Side Chains at a Minibinder's Interface with a Lipocalin-like Protein

A proline sat in a loop beside the target's strands, with a leucine next door, offering a small nonpolar patch on a surface rich in threonines and charged residues. That target was a lipocalin-like domain-containing protein from Bradyrhizobium, and its partner was a helical minibinder of 80 residues.

The target sequence: MNRRGVFSTSVLMALGVALLPSNVLGQQKSIKEQLVGTWTFVSSTTKLPDGSPAWGTNSKGLLIFTENGYFSSQIVRSDLPKFASNNRTQGTPEENKAVVQGSIATFGTYTVDETKKTYTLKFEGSSFPNRAETEQTRAFTIAADELKIANPLTSVGGSSELVYKRAK

The starting binder: FTLRDVQIAIGQAKNLIGAIEFYNASKAEVKKAKEEAKSGSPEALEKLDWAQSVLAQAEDNVIRLAKNLLRKLEQMRRQQ

The two are predicted to dock like this:
């Protein structure tokens, strides 16, 4: 639909179109417009191979969708160990493993399918390098300030549901 | 072929298998949600709508992962 000028058709009604009731009553936001913004992590059903919650109960995270088509996503566990060395290049094997398993960062671009209520991520970069330069389509729904996302294939295997809350 | 190329292709094949399993589970979930939606309850209708969106993503991801694997295999063949 390459339409220009919302009301250029059907001008036979009333020239009181300056009142433009649809514009005065406010516009329904598209699903993309509703998605744009900053979301804070609430919960995930992601499980580690031993069945325990991958993100525990107090993980923090941000998921950001920009108007110009970029996304950025980070989740970190609240219980990551501090490195005894205070130097990120000198962690113990246990510290390194905990940080790798307990954090994820990804970014890239996205597009929205308004009909299917899905978005497709094109990963430019990721702290899980097998994700970089790949694409993934995710179903999502927004109700008030809550965003629910179906992730069909997590970086620890299997599928999950993610819940975010709109940042103020 | 290098060992690394083979390892990458195996990983992509495992991802595709997982996506197909998820797609099959998603189809079953839509069937279940359609049966529950016969009640007409708003909750059941919302569940059906969600399940349909999940199935749509599952289908797109199977196709995308299959194309990725094919592209990797073609790259490996050309390097021989």
């Amino acid at each position: 639909m390459n339409r220009r000028g919302v009301f250029s058709t059907s001008v036979l009604m009333a020239l009181g179109v300056a009142l433009l009731p649809s514009n005065v009553l406010g516009q329904q936001k598209s699903i993309k417009e509703q998605l744009v913004g900053t979301w804070t992590f609430v919960s995930s059903t992601t499980k580690l191979p031993d069945g325990s919650p991958a993100w525990g109960t107090n993980s923090k995270g941000l998921l950001i969708f920009t108007e110009n088509g970029y996304f950025s996503s980070q989740i970190v566990r609240s219980d990551l160990p501090k490195f005894a060395s205070n130097n990120r290049t000198q962690g113990t094997p246990e510290e390194n493993k905990a940080v790798v398993q307990g954090s994820i960062a990804t970014f890239g671009t996205y597009t929205v399918d308004e009909t299917k209520k899905t978005y497709t991520l094109k990963f430019e970069g990721s702290s899980f390098p097998n994700r970089a330069e790949t694409e993934q389509t995710r179903a999502f729904t927004i109700a008030a300030d809550e965003l629910k996302i179906a992730n069909p294939l997590t970086s620890v295997g299997g599928s999950s549901e993610l819940v975010y809350k709109r940042a103020k | 072929f290098t060992l690394r190329d083979v390892q990458i292709a195996i990983g992509q094949a495992k991802n595709l298998i997982g996506a197909i399993e998820f797609y099959n589970a998603s189809k079953a979930e839509v069937k279940k949600a359609k049966e529950e939606a016969k009640s007409g309850s708003p909750e059941a209708l919302e569940k059906l709508d969600w399940a349909q969106s999940v199935l749509a993503q599952a289908e797109d991801n199977v196709i995308r992962l299959a194309k990725n694997l094919l592209r990797k295999l073609e790259q490996m063949r050309r390097q021989q």

Every structure and binding outcome here came from a computational prediction, and nothing was measured in an experiment.

At the start, the binder's second helix lay across the target's strands, while its first helix met the target's loop residues Pro152, Leu153 and Ser159. Each mutant was made from the best design so far, the template, and compared with it.

1. Arginine 64 to phenylalanine, on the binder's second helix, was strongly favored by the calculation. The arginine had formed a salt bridge with the target's Glu135. The ring still lay against Glu135 and also reached Thr120 and Gln136, while the binder's Asn61 and Leu65 gained contacts with the target's Gln136 and Leu153, respectively. Some packing was lost elsewhere, but covering this strand surface was apparently worth more than pairing charges. This mutant became the template.

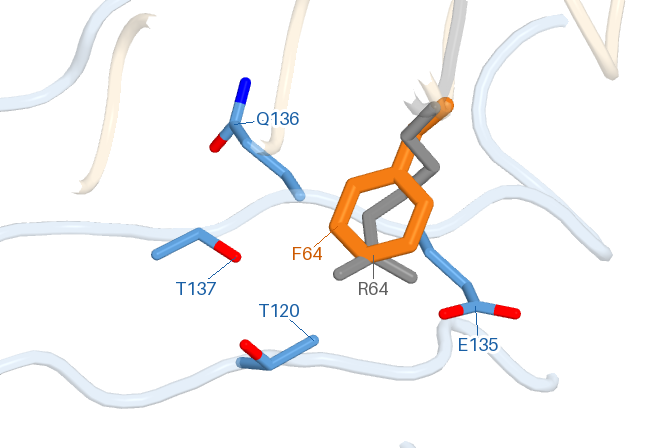
Arginine 64 to phenylalanine, with the old side chain in gray, the new one in orange, and the target's Thr120, Glu135, Gln136 and Thr137 in blue. Here and below, any dashes link polar atoms that lie close in one sampled model; the text goes by what most predictions agree on, which may be fewer bonds.

2. Phenylalanine 64 to valine was computed to be unfavorable. Valine touched the target's Glu135 but lost Thr120 and Gln136, and the binder's Asp60 traded its hydrogen bond to Thr137 for a salt bridge with the target's Lys116. The short, branched side chain probably could not span the patch. Phenylalanine stayed.

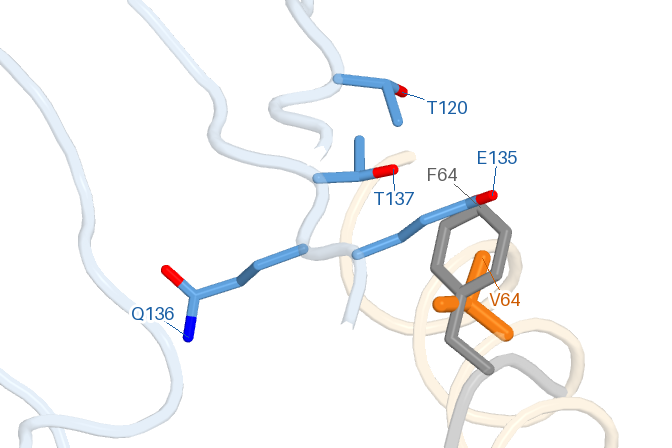
Phenylalanine 64 to valine, beside the target's Thr120, Glu135, Gln136 and Thr137.

3. With phenylalanine 22 to tyrosine, on the first helix, the modelled interface improved. Phenylalanine had only grazed the target's Ser159, whereas tyrosine rested against both Ser159 and Pro152. The binder's Gln57 also regained packing with the target's Ala139. Aromatic rings often sit well on proline, and the hydroxyl may have suited the polar serine, although no hydrogen bond appeared. Tyrosine was carried forward.

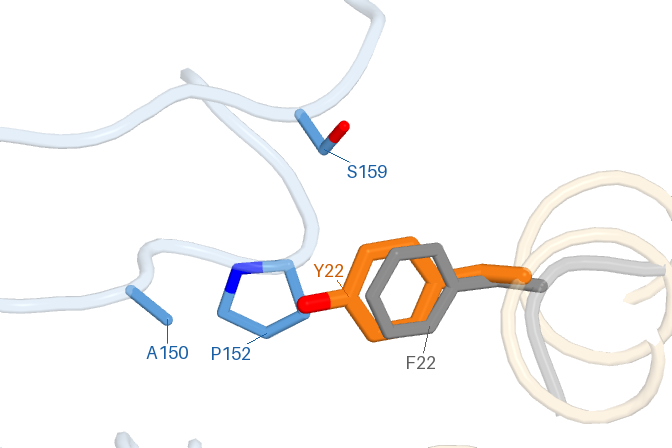
Phenylalanine 22 to tyrosine, with the target's Ala150, Pro152 and Ser159.

4. Glutamate 46 to alanine, on the second helix, was predicted to be tolerated, with no real change. Neither side chain made lasting contact with the target, which probably explained why removing the charge mattered so little. The template kept its glutamate.

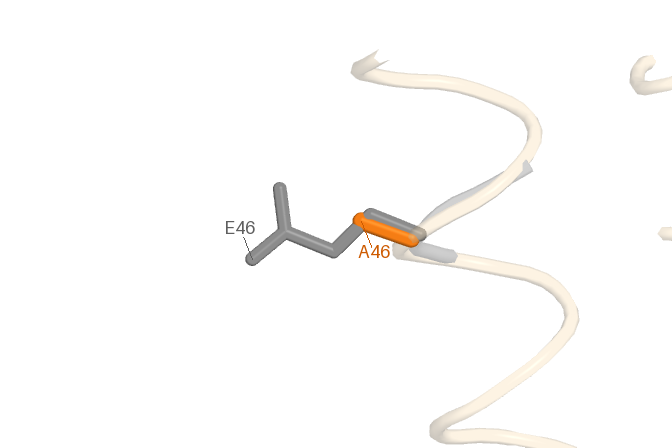
Glutamate 46 to alanine, with no target residue near enough to be drawn.

5. Phenylalanine 64 to histidine left the modelled interaction about as strong as before. Histidine lost the target's Thr120 but still covered Glu135 and Gln136. It also made a hydrogen bond to the target's Thr137, while the binder's Asp60 lost its own bond to that residue and some packing disappeared elsewhere. The gains and losses seemed to cancel, and the template was unchanged.

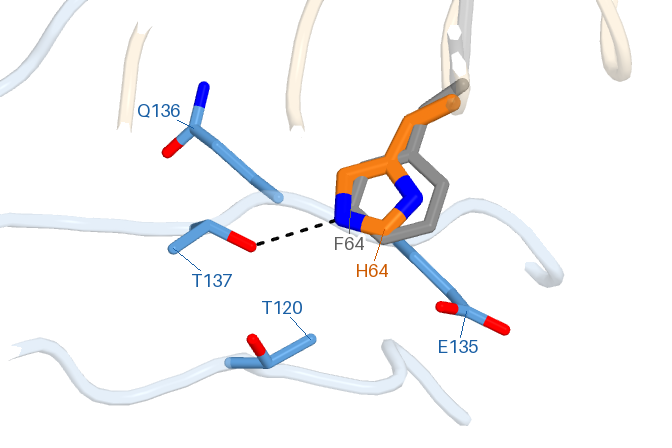
Phenylalanine 64 to histidine, near the target's Thr120, Glu135, Gln136 and Thr137.

6. Phenylalanine 64 to leucine was neither favored nor disfavored by the calculation. Leucine also lay on the target's Glu135 and Gln136 without reaching Thr120, so an aromatic ring appeared unnecessary. What phenylalanine, histidine and leucine shared, and arginine and valine lacked, was contact with Gln136, a plausible reason for their advantage. Phenylalanine remained.

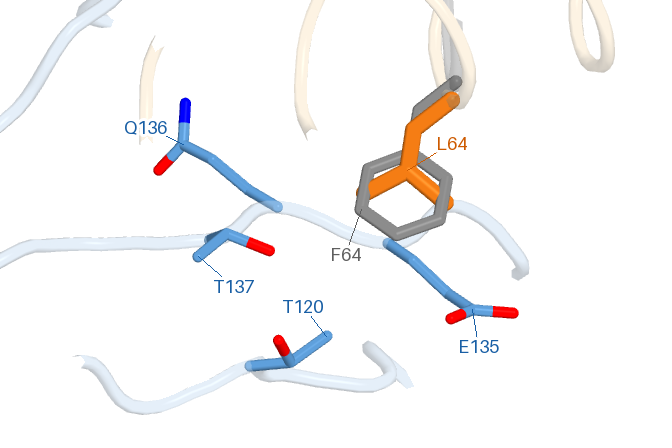
Phenylalanine 64 to leucine, with the target's Thr120, Glu135, Gln136 and Thr137.

7. Tryptophan 50 to leucine, on the second helix, was predicted to be severely damaging. The tryptophan had bridged neighboring target strands, covering Ala139, Phe140 and Thr141 on one and Lys148, Ile149 and Ala150 on the other. Leucine retained only Ala139, and the binder adopted a different pose. The small alanines probably left a shallow space that suited a broad, flat ring. The mutation was dropped.

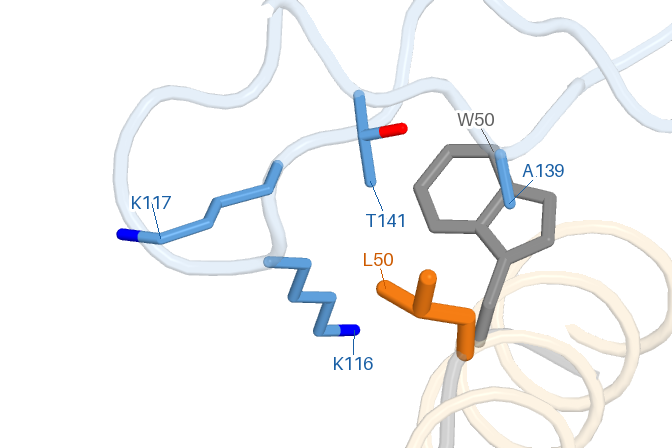
Tryptophan 50 to leucine, with the old binder laid onto the new pose beside the target's Lys116, Lys117, Ala139 and Thr141.

8. On changing asparagine 68 to arginine, farther along the second helix, the modelled interface deteriorated sharply. Asparagine had rested on the target's Thr134; arginine instead hydrogen-bonded to the backbone of Glu133. The binder shifted, and although its Phe64 picked up Thr134, it lost Thr120. The binder's Asp60 also lost its bond to Thr137, and its Asn61 came away from Gln136. The longer side chain may have gained its bond at the expense of its neighbors' fit. Asparagine stayed.

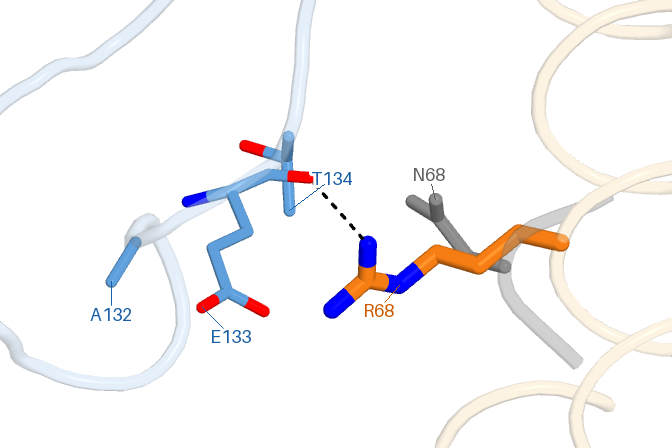
Asparagine 68 to arginine, beside the target's Ala132, Glu133 and Thr134.

9. Asparagine 61 to histidine was computed to be neutral. From the second helix, asparagine had touched the target's Gln136 and Thr137 and hydrogen-bonded to the Thr137 backbone. Histidine leaned on the loop at Pro152 and Leu153 instead, and the binder's Leu65 lost its contact with Leu153. The new loop packing may have made up for those losses. The template kept asparagine.

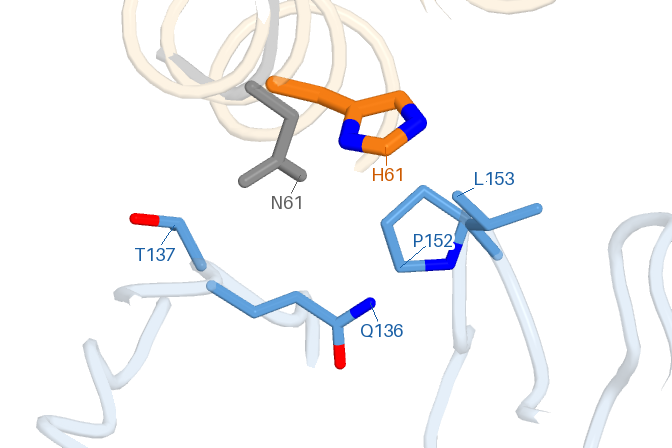
Asparagine 61 to histidine, among the target's Gln136, Thr137, Pro152 and Leu153.

10. Glutamine 57 to arginine was strongly disfavored by the calculation. Glutamine had sat centrally on the second helix's binding face, against the target's Thr137, Arg138, Ala139 and Pro152, with a hydrogen bond to the Ala139 backbone. The mutant could not be placed reliably, so there were no new contacts to interpret. Crowding was one possible cause, and positive charge near Arg138 another. The template stood.

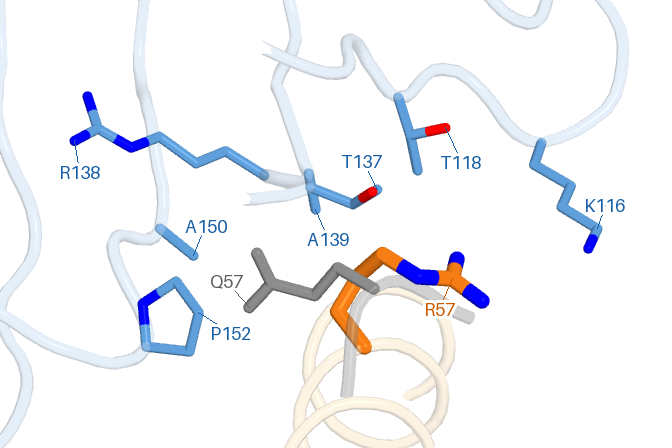
Glutamine 57 to arginine, with target residues including Thr137, Arg138, Ala139 and Pro152.

11. With valine 54 to tyrosine, also on the second helix, the modelled interaction got weaker. Valine had only brushed the target's Ala139 and Ala150. Tyrosine settled on Ala150 and hydrogen-bonded to Glu161, while the binder's Asn61 lost contact with the target's Gln136. These contacts did not clearly explain the decline. Valine was retained.

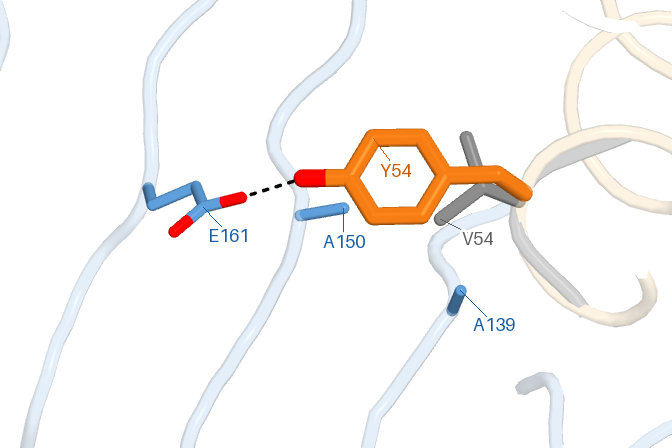
Valine 54 to tyrosine, near the target's Ala139, Ala150 and Glu161.

12. Tryptophan 50 to histidine was computed to be highly unfavorable. In place of tryptophan's broad contact around the target's Ala139 and Ala150, there was no dependable bound arrangement at all. Taken with the leucine mutant, this suggested that being aromatic or being nonpolar was insufficient here without the size of the double ring. Tryptophan stayed.

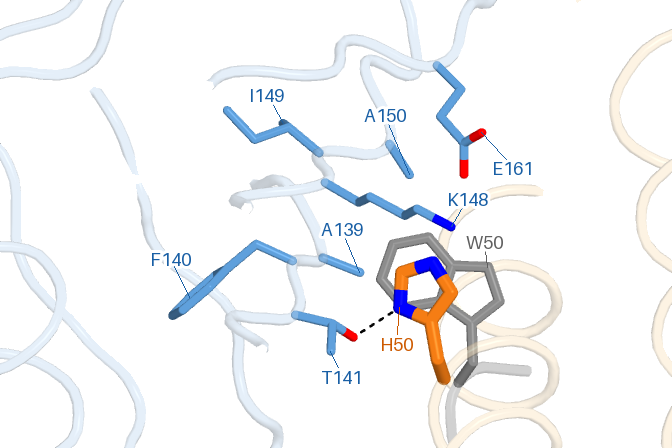
Tryptophan 50 to histidine, with target residues including Ala139, Thr141, Lys148 and Ala150.

13. Serine 53 to methionine, a helical turn from that tryptophan, was predicted to be very damaging. Serine had hydrogen-bonded to the backbone of the target's Lys116, and with methionine the binder's position became uncertain. A serine must come close to make such a bond, so methionine probably both removed it and added bulk where there was little room. Serine was kept.

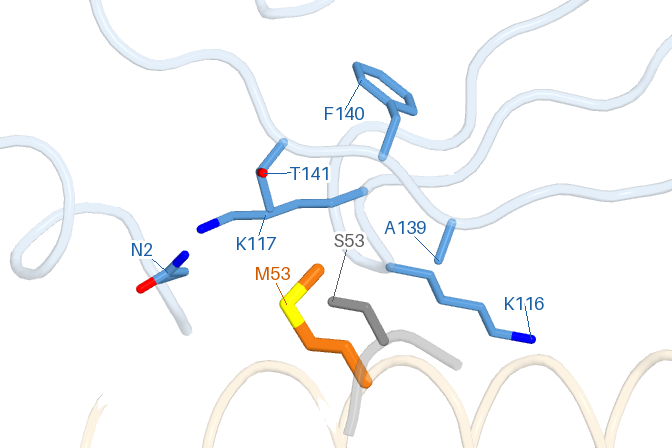
Serine 53 to methionine, with target residues including Lys116, Lys117 and Ala139.

14. Asparagine 15 to aspartate, on the first helix, left the modelled interface essentially unchanged. Both side chains lay against the target's Leu153. Their shapes were nearly identical, and this contact seemed indifferent to the added charge. The mutation was not carried forward.

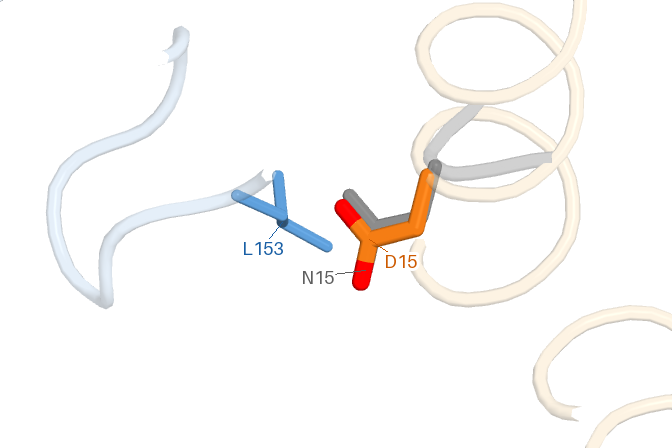
Asparagine 15 to aspartate, beside the target's Leu153.

15. Glutamine 57 to alanine was predicted to be advantageous. Alanine kept contact with the target's Thr137 and Arg138 but gave up Ala139, Pro152 and the backbone hydrogen bond, so the contacts alone did not explain the gain. Perhaps a methyl group fitted more easily between helix and strand, or alanine's preference for helices helped. This mutant became the template.

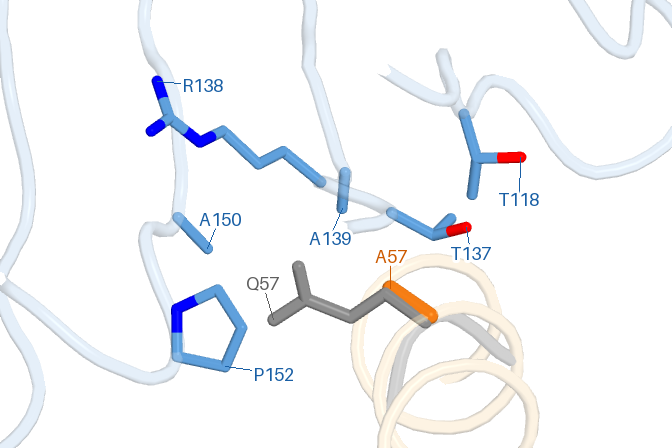
Glutamine 57 to alanine, with target residues including Thr137, Arg138, Ala139 and Pro152.

16. Alanine 57 to tyrosine was heavily disfavored by the calculation. Alanine's compact contact with the target's Thr137 and Arg138 gave way to a complex with no trustworthy placement. Since uncharged tyrosine fared poorly, as arginine had, size seemed the simplest explanation at this position. Alanine stayed.

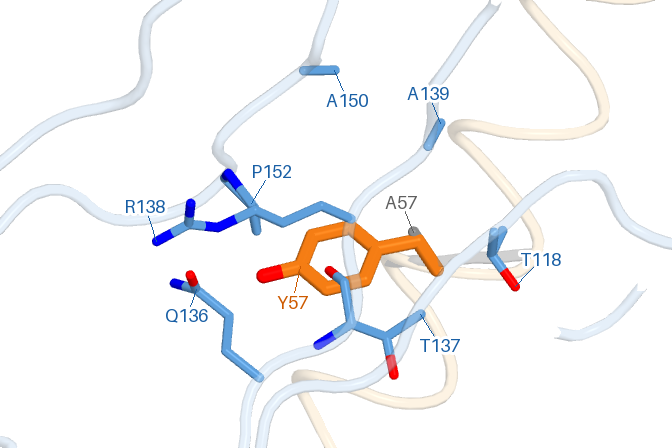
Alanine 57 to tyrosine, with the mutant laid onto the earlier design's pose near target residues including Thr137, Arg138, Ala139 and Pro152.

The best design overall combined arginine 64 to phenylalanine, phenylalanine 22 to tyrosine and glutamine 57 to alanine. The calculation strongly favored it over the start, and its interface was predicted with confidence.

The final binder: FTLRDVQIAIGQAKNLIGAIEYYNASKAEVKKAKEEAKSGSPEALEKLDWAQSVLAAAEDNVIFLAKNLLRKLEQMRRQQ

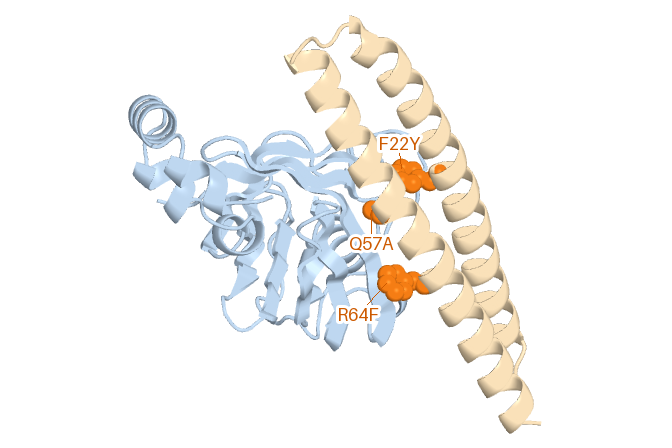
The whole final complex, with the target in pale blue, the binder in pale orange, and the side chains that differ from the start as orange spheres.

So what did this target want from a binder? The predictions favored a helix lying close along its strands, with large side chains flanking small ones. On the binder, that meant tryptophan at 50 to cover the target's Ala139 and Ala150, serine at 53 to reach the Lys116 backbone, and alanine at 57. Position 64 did best with phenylalanine, leucine or histidine across the target's Glu135 and Gln136. On the first helix, tyrosine at 22 was preferred against the target's Pro152 and Ser159, while binder positions 15, 46 and 61 each accepted the substitution tried.

The predictions argued against a smaller side chain at 50, valine or arginine at 64, tyrosine at 54 and arginine at 68. They also strongly disfavored added bulk at 53 and 57, where the helix appeared to need a close approach to the target.